Reading an antibody interface on ribonuclease VapC

The surface our antibody Fv covers on the bacterial ribonuclease VapC is mostly helical. It mixes acidic and basic side chains with exposed backbone and a hydrophobic patch of leucine, phenylalanine and proline.

Here is the target: MVLVDTTVWIDLFLGRETPSIYQLENLISNHEDLCTCGLVMTEVLQGISNDAEYRKTLSVLSELLYLPMEQSMFIDASRIYRDLRKKGITIRKTIDCMIASLCLEHGVQLLHSDRDFTFIADLFPLQVHEVQS

And here is the starting binder: VH: DVQLQESGPSLVKPSQTLSLTCSVTGDSGNSPQWSWIRKFPGNRLEYMGYVTRYGNTVYNPSLKSRISITRDTSKNQYYLDLNSVTTEDTATYYCANDTFDYWGQGTLVTVSA VL: DIVLTQSPATLSVTPGNSVSLSCRASQSINSRLHWYQQKSHESPRLLIKAADMRMSGIPSRFSGSGSGTDFTLSINSVETEDFGMYFCQQFKQNPLTFGGGTKLEIK

A model of the two together, with the target as the first chain:
């Protein structure tokens, strides 16, 4: 089970060619179990101004397994942020701590291209879906 | 302050199921994952696996056919079942949180006829 | 599985002297390694998180270093309370694995 982060979705829709996009395309073609959450859906969809493109993207994301977020995940996200700050690392987006907490609590891997998740994985047992080079 | 305590029988016969409970108390007992670890005679540690809040599990492949980790989040309790034990399963069993900064005191389980 | 090899297996030291304990991983684990102390009849105690982050309440004579495959736990001016077992543990991939331990004992 792999959760795909917002930046990977956006790069895919922009037609960029990155190692993370290649891996996402492999997961899709191999019918691997993919999941999403409300934060990722919001971040992806909010940037789409064309109504037809919005509906198409919503349809694609709605076919994924949806992972719910409970109060405990938001509280744990604060622990993640605080622990990184104690090591002198400031996460740029609080949402990244929330996504990491969701992955930890659901026991899923994260496919990402954002260094914030690398910093989190250096302190927490966040399972990063490896991108082949 | 988070406190973990393992409980269960200290003696189990070969071929039976070893069943242990981890009870978690304290204000910050909010961990996404709860792990079981055991220490064999001779000071070898083995990671057994974890359960998440939503009941998802990751097991050490060496134990996959015999291990079950479950939870009751309303009681803040996490359970280890190890089937078909042998004397080689004699160990001290610990539970721990996701970052391993909180451990239980450990419980010795002896497997003997 | 990622294998962690600790050396030496036993380290005899006179209190007041300094020591270094080695942990070597079979593949790169970046900095995703913990160090533990375990005294007789106690549970493991997390000393160093993520290769070099000393936990609150751990004396400053303990420090960790290394990345990739080679990691070191250093204890400056060993005290009598420091004798016991020391383990490393990787958290890069499942299954999580521990090293075989180093016994620190009085010379």
């Amino acid at each position: 089970m792999v959760l795909v982060d917002t930046t990977v979705w956006i790069d895919l829709f922009l037609g960029r060619e990155t190692p993370s996009i290649y891996q996402l395309e492999n997961l899709i073609s191999n019918h691997e179990d993919l999941c999403t959450c409300g934060l990722v859906m919001t971040e992806v969809l909010q940037g789409i101004s064309n109504d037809a493109e919005y509906r198409k993207t919503l349809s694609v994301l709605s076919e994924l397994l949806y992972l719910p977020m409970e109060q405990s995940m938001f509280i744990d996200a604060s622990r993640i942020y605080r622990d990184l700050r104690k090591k002198g690392i400031t996460i740029r987006k609080t949402i990244d701590c929330m996504i990491a907490s969701l992955c930890l609590e659901h026991g899923v891997q994260l496919l990402h291209s954002d260094r914030d998740f690398t910093f989190i994985a250096d302190l927490f047992p966040l399972q990063v879906h490896e991108v082949q080079s | 302050d988070v406190q973990l305590q393992e409980s269960g029988p200290s003696l189990v016969k070969p071929s039976q199921t070893l069943s242990l409970t981890c009870s978690v108390t304290g204000d910050s007992g909010n961990s996404p994952q709860w792990s079981w670890i055991r220490k064999f005679p001779g000071n070898r540690l083995e990671y057994m696996g974890y359960v998440t809040r939503y009941g998802n599990t990751v097991y050490n492949p060496s134990l996959k056919s015999r291990i079950s980790i479950t939870r009751d989040t309303s009681k803040n309790q996490y359970y280890l079942d190890l089937n078909s034990v042998t004397t080689e399963d004699t160990a001290t069993y610990y539970c721990a949180n996701d970052t391993f900064d909180y451990w239980g005191q450990g419980t010795l389980v002896t497997v003997s006829a | 599985d990622i294998v962690l090899t600790q050396s030496p297996a036993t380290l005899s030291v006179t209190p007041g002297n300094s020591v270094s304990l080695s942990c070597r991983a079979s593949q790169s684990i970046n900095s995703r390694l913990h160090w533990y102390q375990q005294k007789s009849h106690e549970s493991p105690r997390l000393l160093i998180k993520a290769a070099d982050m000393r936990m609150s309440g751990i004396p400053s004579r303990f420090s960790g270093s290394g990345s990739g495959t080679d990691f070191t736990l250093s204890i400056n001016s060993v005290e009598t309370e420091d004798f016991g077992m020391y383990f490393c543990q990787q958290f890069k991939q499942n299954p999580l694995t521990f090293g075989g331990g180093t016994k620190l004992e009085i010379k």

Every structure and binding outcome I describe is computed, not measured. Numbering is sequential along each chain. Binder residues carry a VH or VL label, and unlabelled residues belong to the target. Each candidate is made from the best design so far, the reference, and compared with it.

We begin with VH p.Pro32Leu/VH p.Tyr50Phe/VL p.Lys49Asn. The proline rests against Asp76, Leu104 and Glu105, the tyrosine grazes Gly107, and the lysine pairs with Asp83 while touching Leu123. Computationally, this candidate binds far less favorably than the reference, so we keep the starting design. No reliable arrangement of the complex emerges, which leaves no new contacts to read and no way to assign blame.

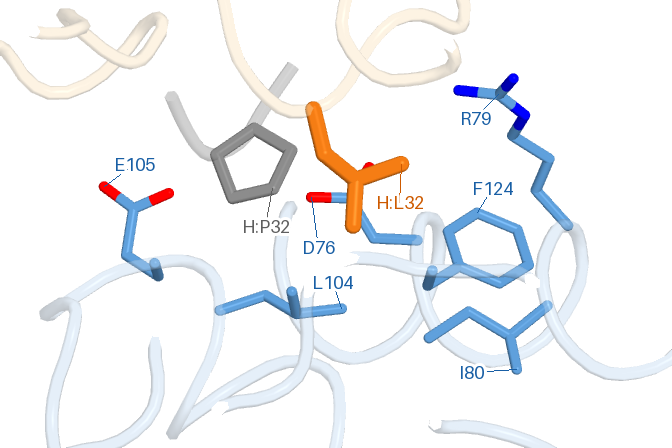
VH p.Pro32Leu near Asp76, Leu104 and Glu105, with the old side chain gray, the new one orange and target residues blue. Throughout, dashed lines are the polar contacts of just the one model drawn; the discussion ignores those that don't recur across predictions.

Next comes VL p.Asn30Arg, in CDR-L1, where the asparagine only brushes Asp122. The change seems to help in the prediction, and this becomes the reference. The arginine forms a salt bridge with Asp122 and lies against Thr118. Its length and positive charge probably let it engage a carboxylate that asparagine could hardly reach.

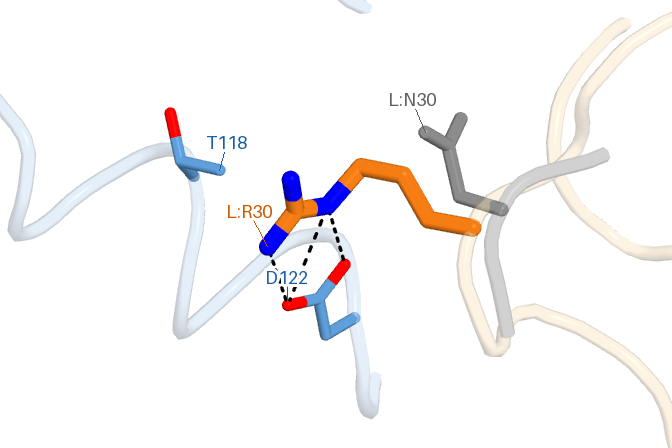
VL p.Asn30Arg beside Thr118 and Asp122.

Now take VH p.Thr52Ile, in CDR-H2. The threonine sits against Glu105 and hydrogen-bonds to its backbone. Against the reference, the computed verdict is far worse, and we drop it. Isoleucine touches Glu105 and His106 but has no hydroxyl for that bond. VH Pro32 and VH Gln33 also lose their hold on Leu104, so the small polar threonine may help seat the neighbouring loop.

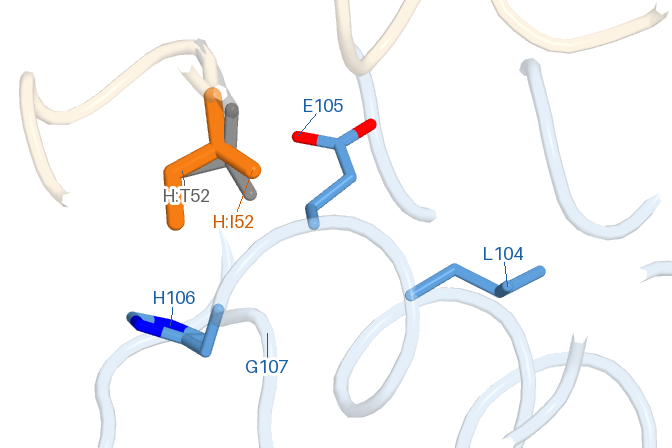
VH p.Thr52Ile with Leu104, Glu105, His106 and Gly107.

Consider VH p.Thr52Asn/VH p.Asn56Thr/VL p.Asp52Tyr. The original VH residues hydrogen-bond to the backbones of Glu105 and His106 respectively, and the aspartate pairs with Lys87. Owing to these mutations, the modelled complex weakens greatly, and the reference stands. VH Asn52 bonds to Glu105, though no longer to its backbone, VH Thr56 merely skims Glu105, and VL Tyr52 finds no lasting partner. The CDR-H1 contacts with Leu104 vanish again. These losses apparently outweigh gains by VH Arg53 and VL Met53, but we cannot separate the mutations.

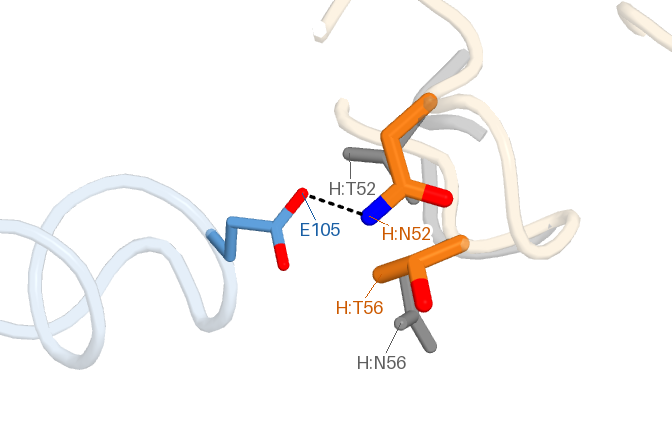
VH p.Thr52Asn/VH p.Asn56Thr near Glu105, with the old binder superimposed on the new pose.

In VH p.Asn30Ser/VL p.Arg30Tyr, the outgoing asparagine leans on Ile75, and the arginine holds Thr118 and Asp122. In predicted binding, this candidate underperforms the reference and is set aside. Serine makes only glancing contact with Ile75 and Asp76, as does tyrosine with Asp122 and Glu130. The lost salt bridge is a plausible cause, given its earlier benefit, although the serine may contribute.

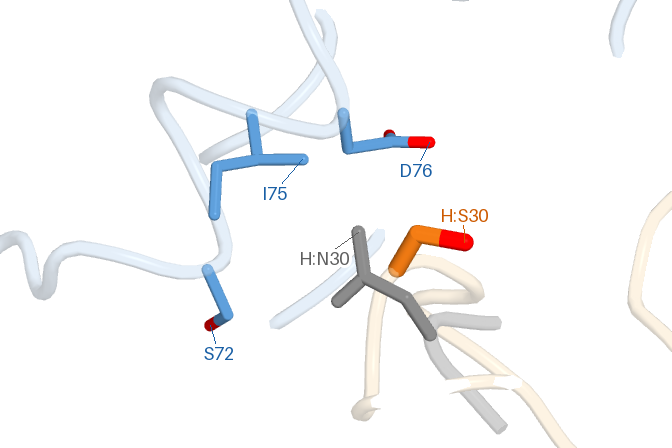
VH p.Asn30Ser alongside Ser72, Ile75 and Asp76.

Over in CDR-L3, we try VL p.Asn94Thr, at a residue whose backbone hydrogen-bonds to Gln127. Upon this mutation, the complex is predicted to form about as readily, so the reference stays. Threonine keeps the bond and adds some packing against Gln127. A bond made by the main chain presumably depends little on the side chain.

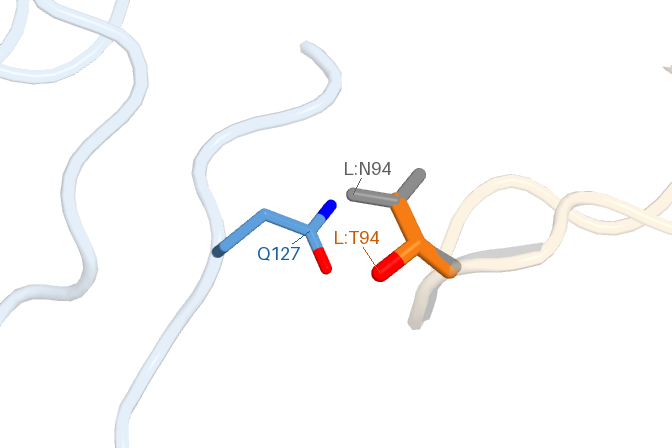
VL p.Asn94Thr next to Gln127.

Our next candidate is VH p.Arg53Leu/VL p.Asp52Gln/VL p.Asn94Tyr. The arginine hydrogen-bonds to Ser72 and forms a salt bridge with Glu105, the aspartate pairs with Lys87, and the asparagine has its backbone bond to Gln127. Computationally, binding is much less favorable, and nothing is kept. Tyrosine preserves the Gln127 bond, but leucine scarcely reaches Ser72 and Glu105, and glutamine has no stable contact. Removing the charge pairs is the likely cost, though their shares are unknown.

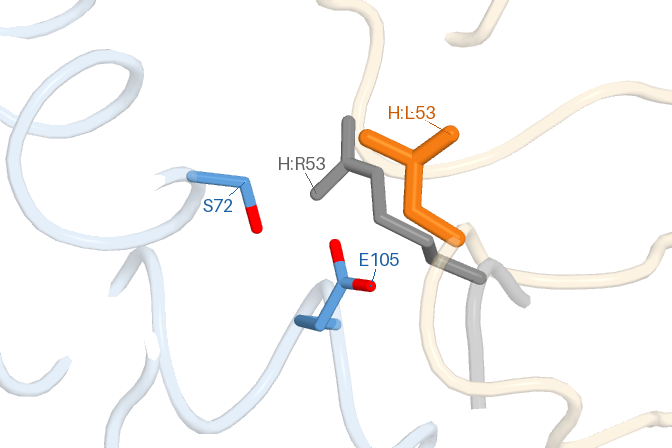
VH p.Arg53Leu with Ser72 and Glu105.

Back in CDR-H1, VH p.Asn30Phe replaces the asparagine lying against Ile75. In the model, the change seems to do next to nothing, and it is not carried forward. The ring touches both Ser72 and Ile75, suggesting that this spot has room for bulk but offers little reward for it.

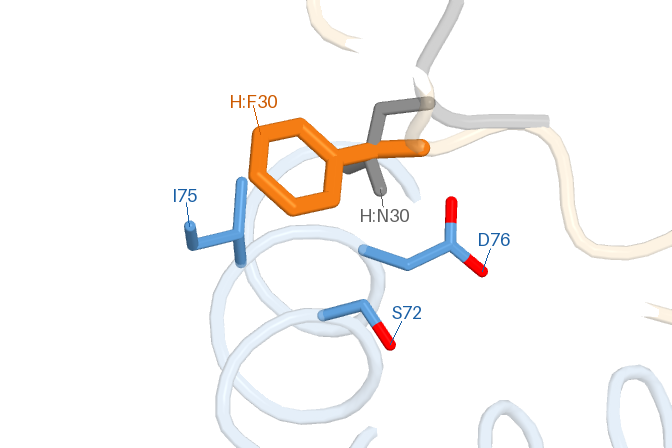
VH p.Asn30Phe near Ser72, Ile75 and Asp76.

With VL p.Lys92Asn, we change a CDR-L3 lysine that lightly touches Gln127 and Glu130. The computed result is roughly equivalent to the reference, which we retain. Asparagine keeps only a faint contact with Gln127. The lysine's charge is probably contributing little in this design.

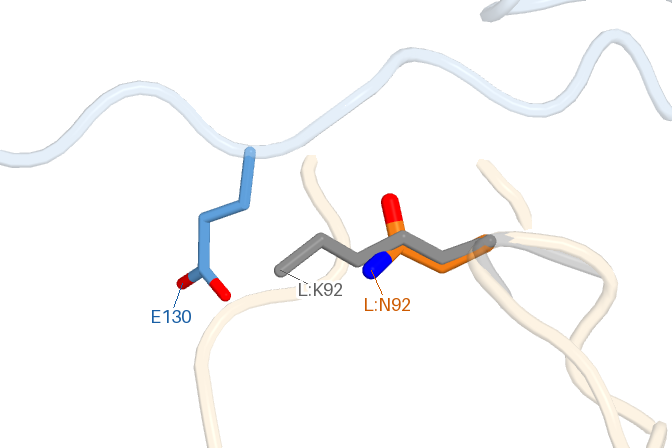
VL p.Lys92Asn shown with Glu130.

Now look at VH p.Tyr54Lys/VH p.Asp98Glu/VL p.Asn94Leu. The tyrosine covers Glu70, Met73, Glu105 and His106, the aspartate in CDR-H3 pairs with Arg79, and the asparagine bonds to Gln127. This candidate's predicted binding parallels the reference and does not displace it. Lysine keeps the tyrosine's neighbours and adds a salt bridge to Glu70. Glutamate retains Arg79 while reaching Leu104 and Pro125, and leucine settles against Gln127. Elsewhere, VH Arg53 gains Asp76 and VH Gln33 loses packing with Leu104. Exposed salt bridges may only just repay the cost of shedding water, or the mutations may offset one another.

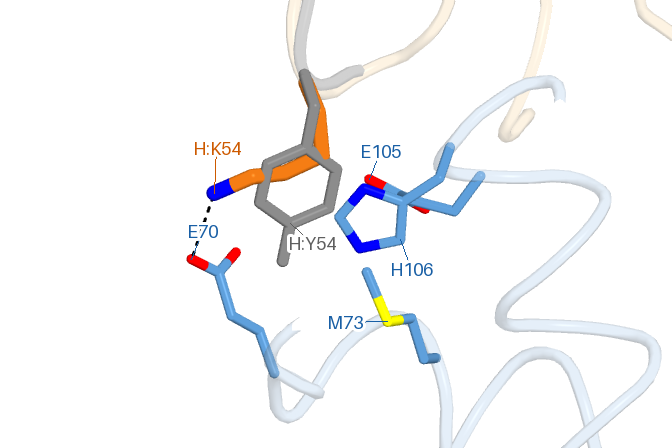
VH p.Tyr54Lys among Glu70, Met73, Glu105 and His106.

VH p.Tyr54Ile/VH p.Asp98His revisits that same tyrosine and the aspartate paired with Arg79. Upon these mutations, the modelled complex forms more readily, and we have a new reference. Isoleucine keeps Met73, Glu105 and His106 but leaves Glu70, while histidine gives up the salt bridge and grazes Phe124 and Pro125. VH Asn30 now engages Arg79 and VL Met53 meets Lys87, although VH Gln33 loses packing with Leu104. The mutated residues' own contacts do not explain the gain. A subtle reseating might, and neither mutation can take sole credit.

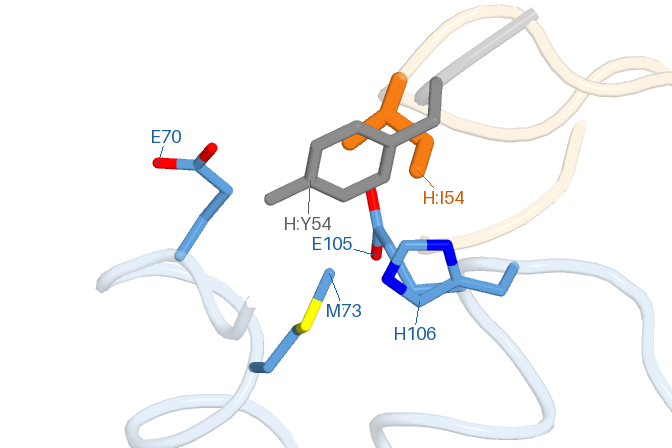
VH p.Tyr54Ile among Glu70, Met73, Glu105 and His106.

We turn to VL p.Arg32Leu, in CDR-L1. This arginine hydrogen-bonds to the backbones of Thr118 and Ala121 and forms a salt bridge with Asp122. Computationally, the candidate binds far less favorably, and the arginine stays. Leucine simply rests against Asp122, and contacts from VH Asn30, VL Arg30 and VL Phe91 drop away. The arginine's polar network appears to anchor more than its own corner.

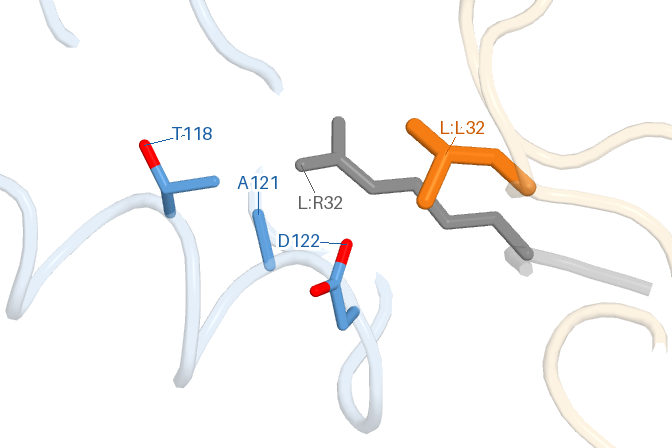
VL p.Arg32Leu beside Thr118, Ala121 and Asp122.

Here is VL p.Asn94Leu alone. In the current reference, the asparagine both touches Gln127 and bonds to it through the backbone. The change seems to make no real difference to predicted binding, so the reference holds. Leucine reproduces both contacts, which fits a tolerant position. VL Lys92 loses a salt bridge it had acquired with Glu130, at no evident net cost.

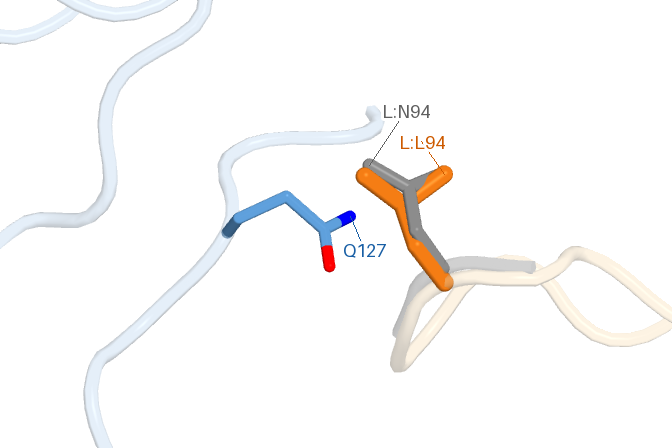
VL p.Asn94Leu next to Gln127.

Then we have VH p.Asn30Ser/VL p.Asn94Leu/VL p.Leu96Phe. The asparagines make packing contacts and backbone hydrogen bonds with Arg79 and Gln127 respectively, while VL Leu96 has no consistent partner. Against the reference, the computed verdict is better, and all three mutations go forward. Serine only brushes Arg79, VL Leu94 maintains the Gln127 contacts, and phenylalanine reaches Pro125. Aromatic rings pack well against proline, making this an attractive explanation, but that mutation is never tested alone.

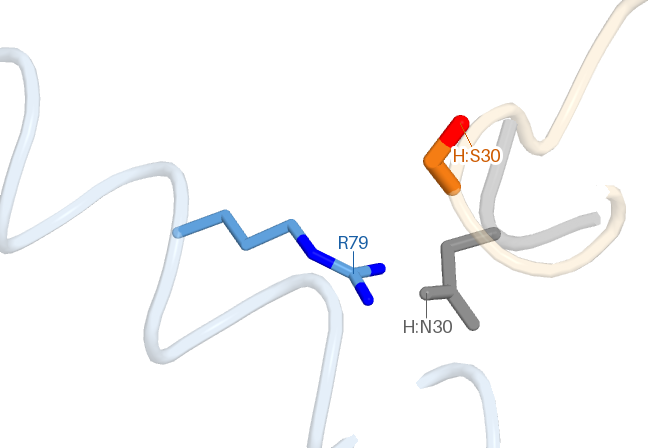
VH p.Asn30Ser shown with Arg79.

Take VH p.Gly29Arg/VL p.Arg32Lys. The glycine's backbone bonds to Arg79, and the arginine grips Thr118, Ala121 and Asp122. Owing to this pair, the predicted complex weakens, and we keep the reference. VH Arg29 preserves the backbone bond. Lysine still touches Ala121 and Asp122, but without the hydrogen bonds or salt bridge. VL Arg30 also loses Thr118, and the hydrogen bonds of CDR-H2 rearrange. Positive charge alone probably cannot replace arginine's branched array of donors, although the glycine mutation may share the blame.

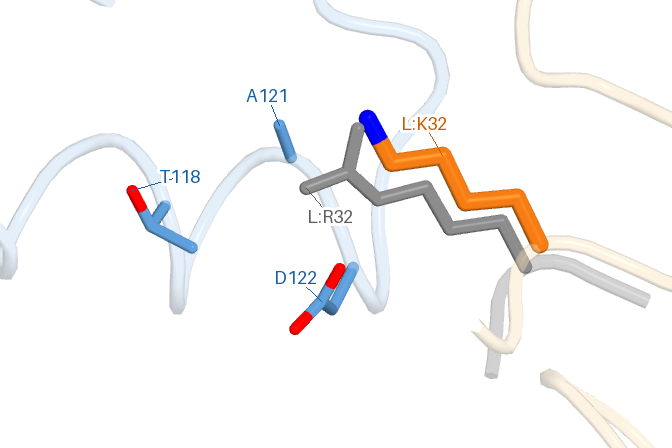
VL p.Arg32Lys beside Thr118, Ala121 and Asp122.

The best design overall carries VH p.Asn30Ser/VH p.Tyr54Ile/VH p.Asp98His/VL p.Asn30Arg/VL p.Asn94Leu/VL p.Leu96Phe. It is predicted to bind far better than the start, with a confidently modelled interface.

Its sequence is: VH: DVQLQESGPSLVKPSQTLSLTCSVTGDSGSSPQWSWIRKFPGNRLEYMGYVTRIGNTVYNPSLKSRISITRDTSKNQYYLDLNSVTTEDTATYYCANHTFDYWGQGTLVTVSA VL: DIVLTQSPATLSVTPGNSVSLSCRASQSIRSRLHWYQQKSHESPRLLIKAADMRMSGIPSRFSGSGSGTDFTLSINSVETEDFGMYFCQQFKQLPFTFGGGTKLEIK

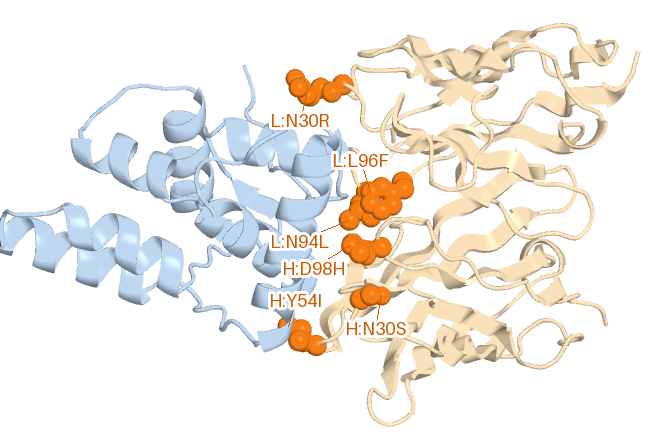
The whole final complex, with the target pale blue, the binder pale orange and side chains that differ from the start as orange spheres.

So what does this target want? Around Asp122, the predictions favor arginine at both VL 30 and VL 32. Along the backbone from Leu104 to His106, they favor the polar side chains of VH Gln33, VH Thr52 and VH Asn56, with the clearest evidence for the threonine. They also support keeping VH Arg53 opposite Glu105 and VL Asp52 opposite Lys87, though only through combined mutations.

In the favored design, aromatic rings at VL 91 and VL 96 cover the hydrophobic stretch from Leu123 to Pro125, and VH Ile54, introduced together with VH His98, lies against Met73. VH 30, VL 92 and VL 94 look forgiving. What the predictions discourage is trading a well-placed hydrogen bond or arginine network for hydrophobic bulk, or assuming that lysine can stand in for arginine.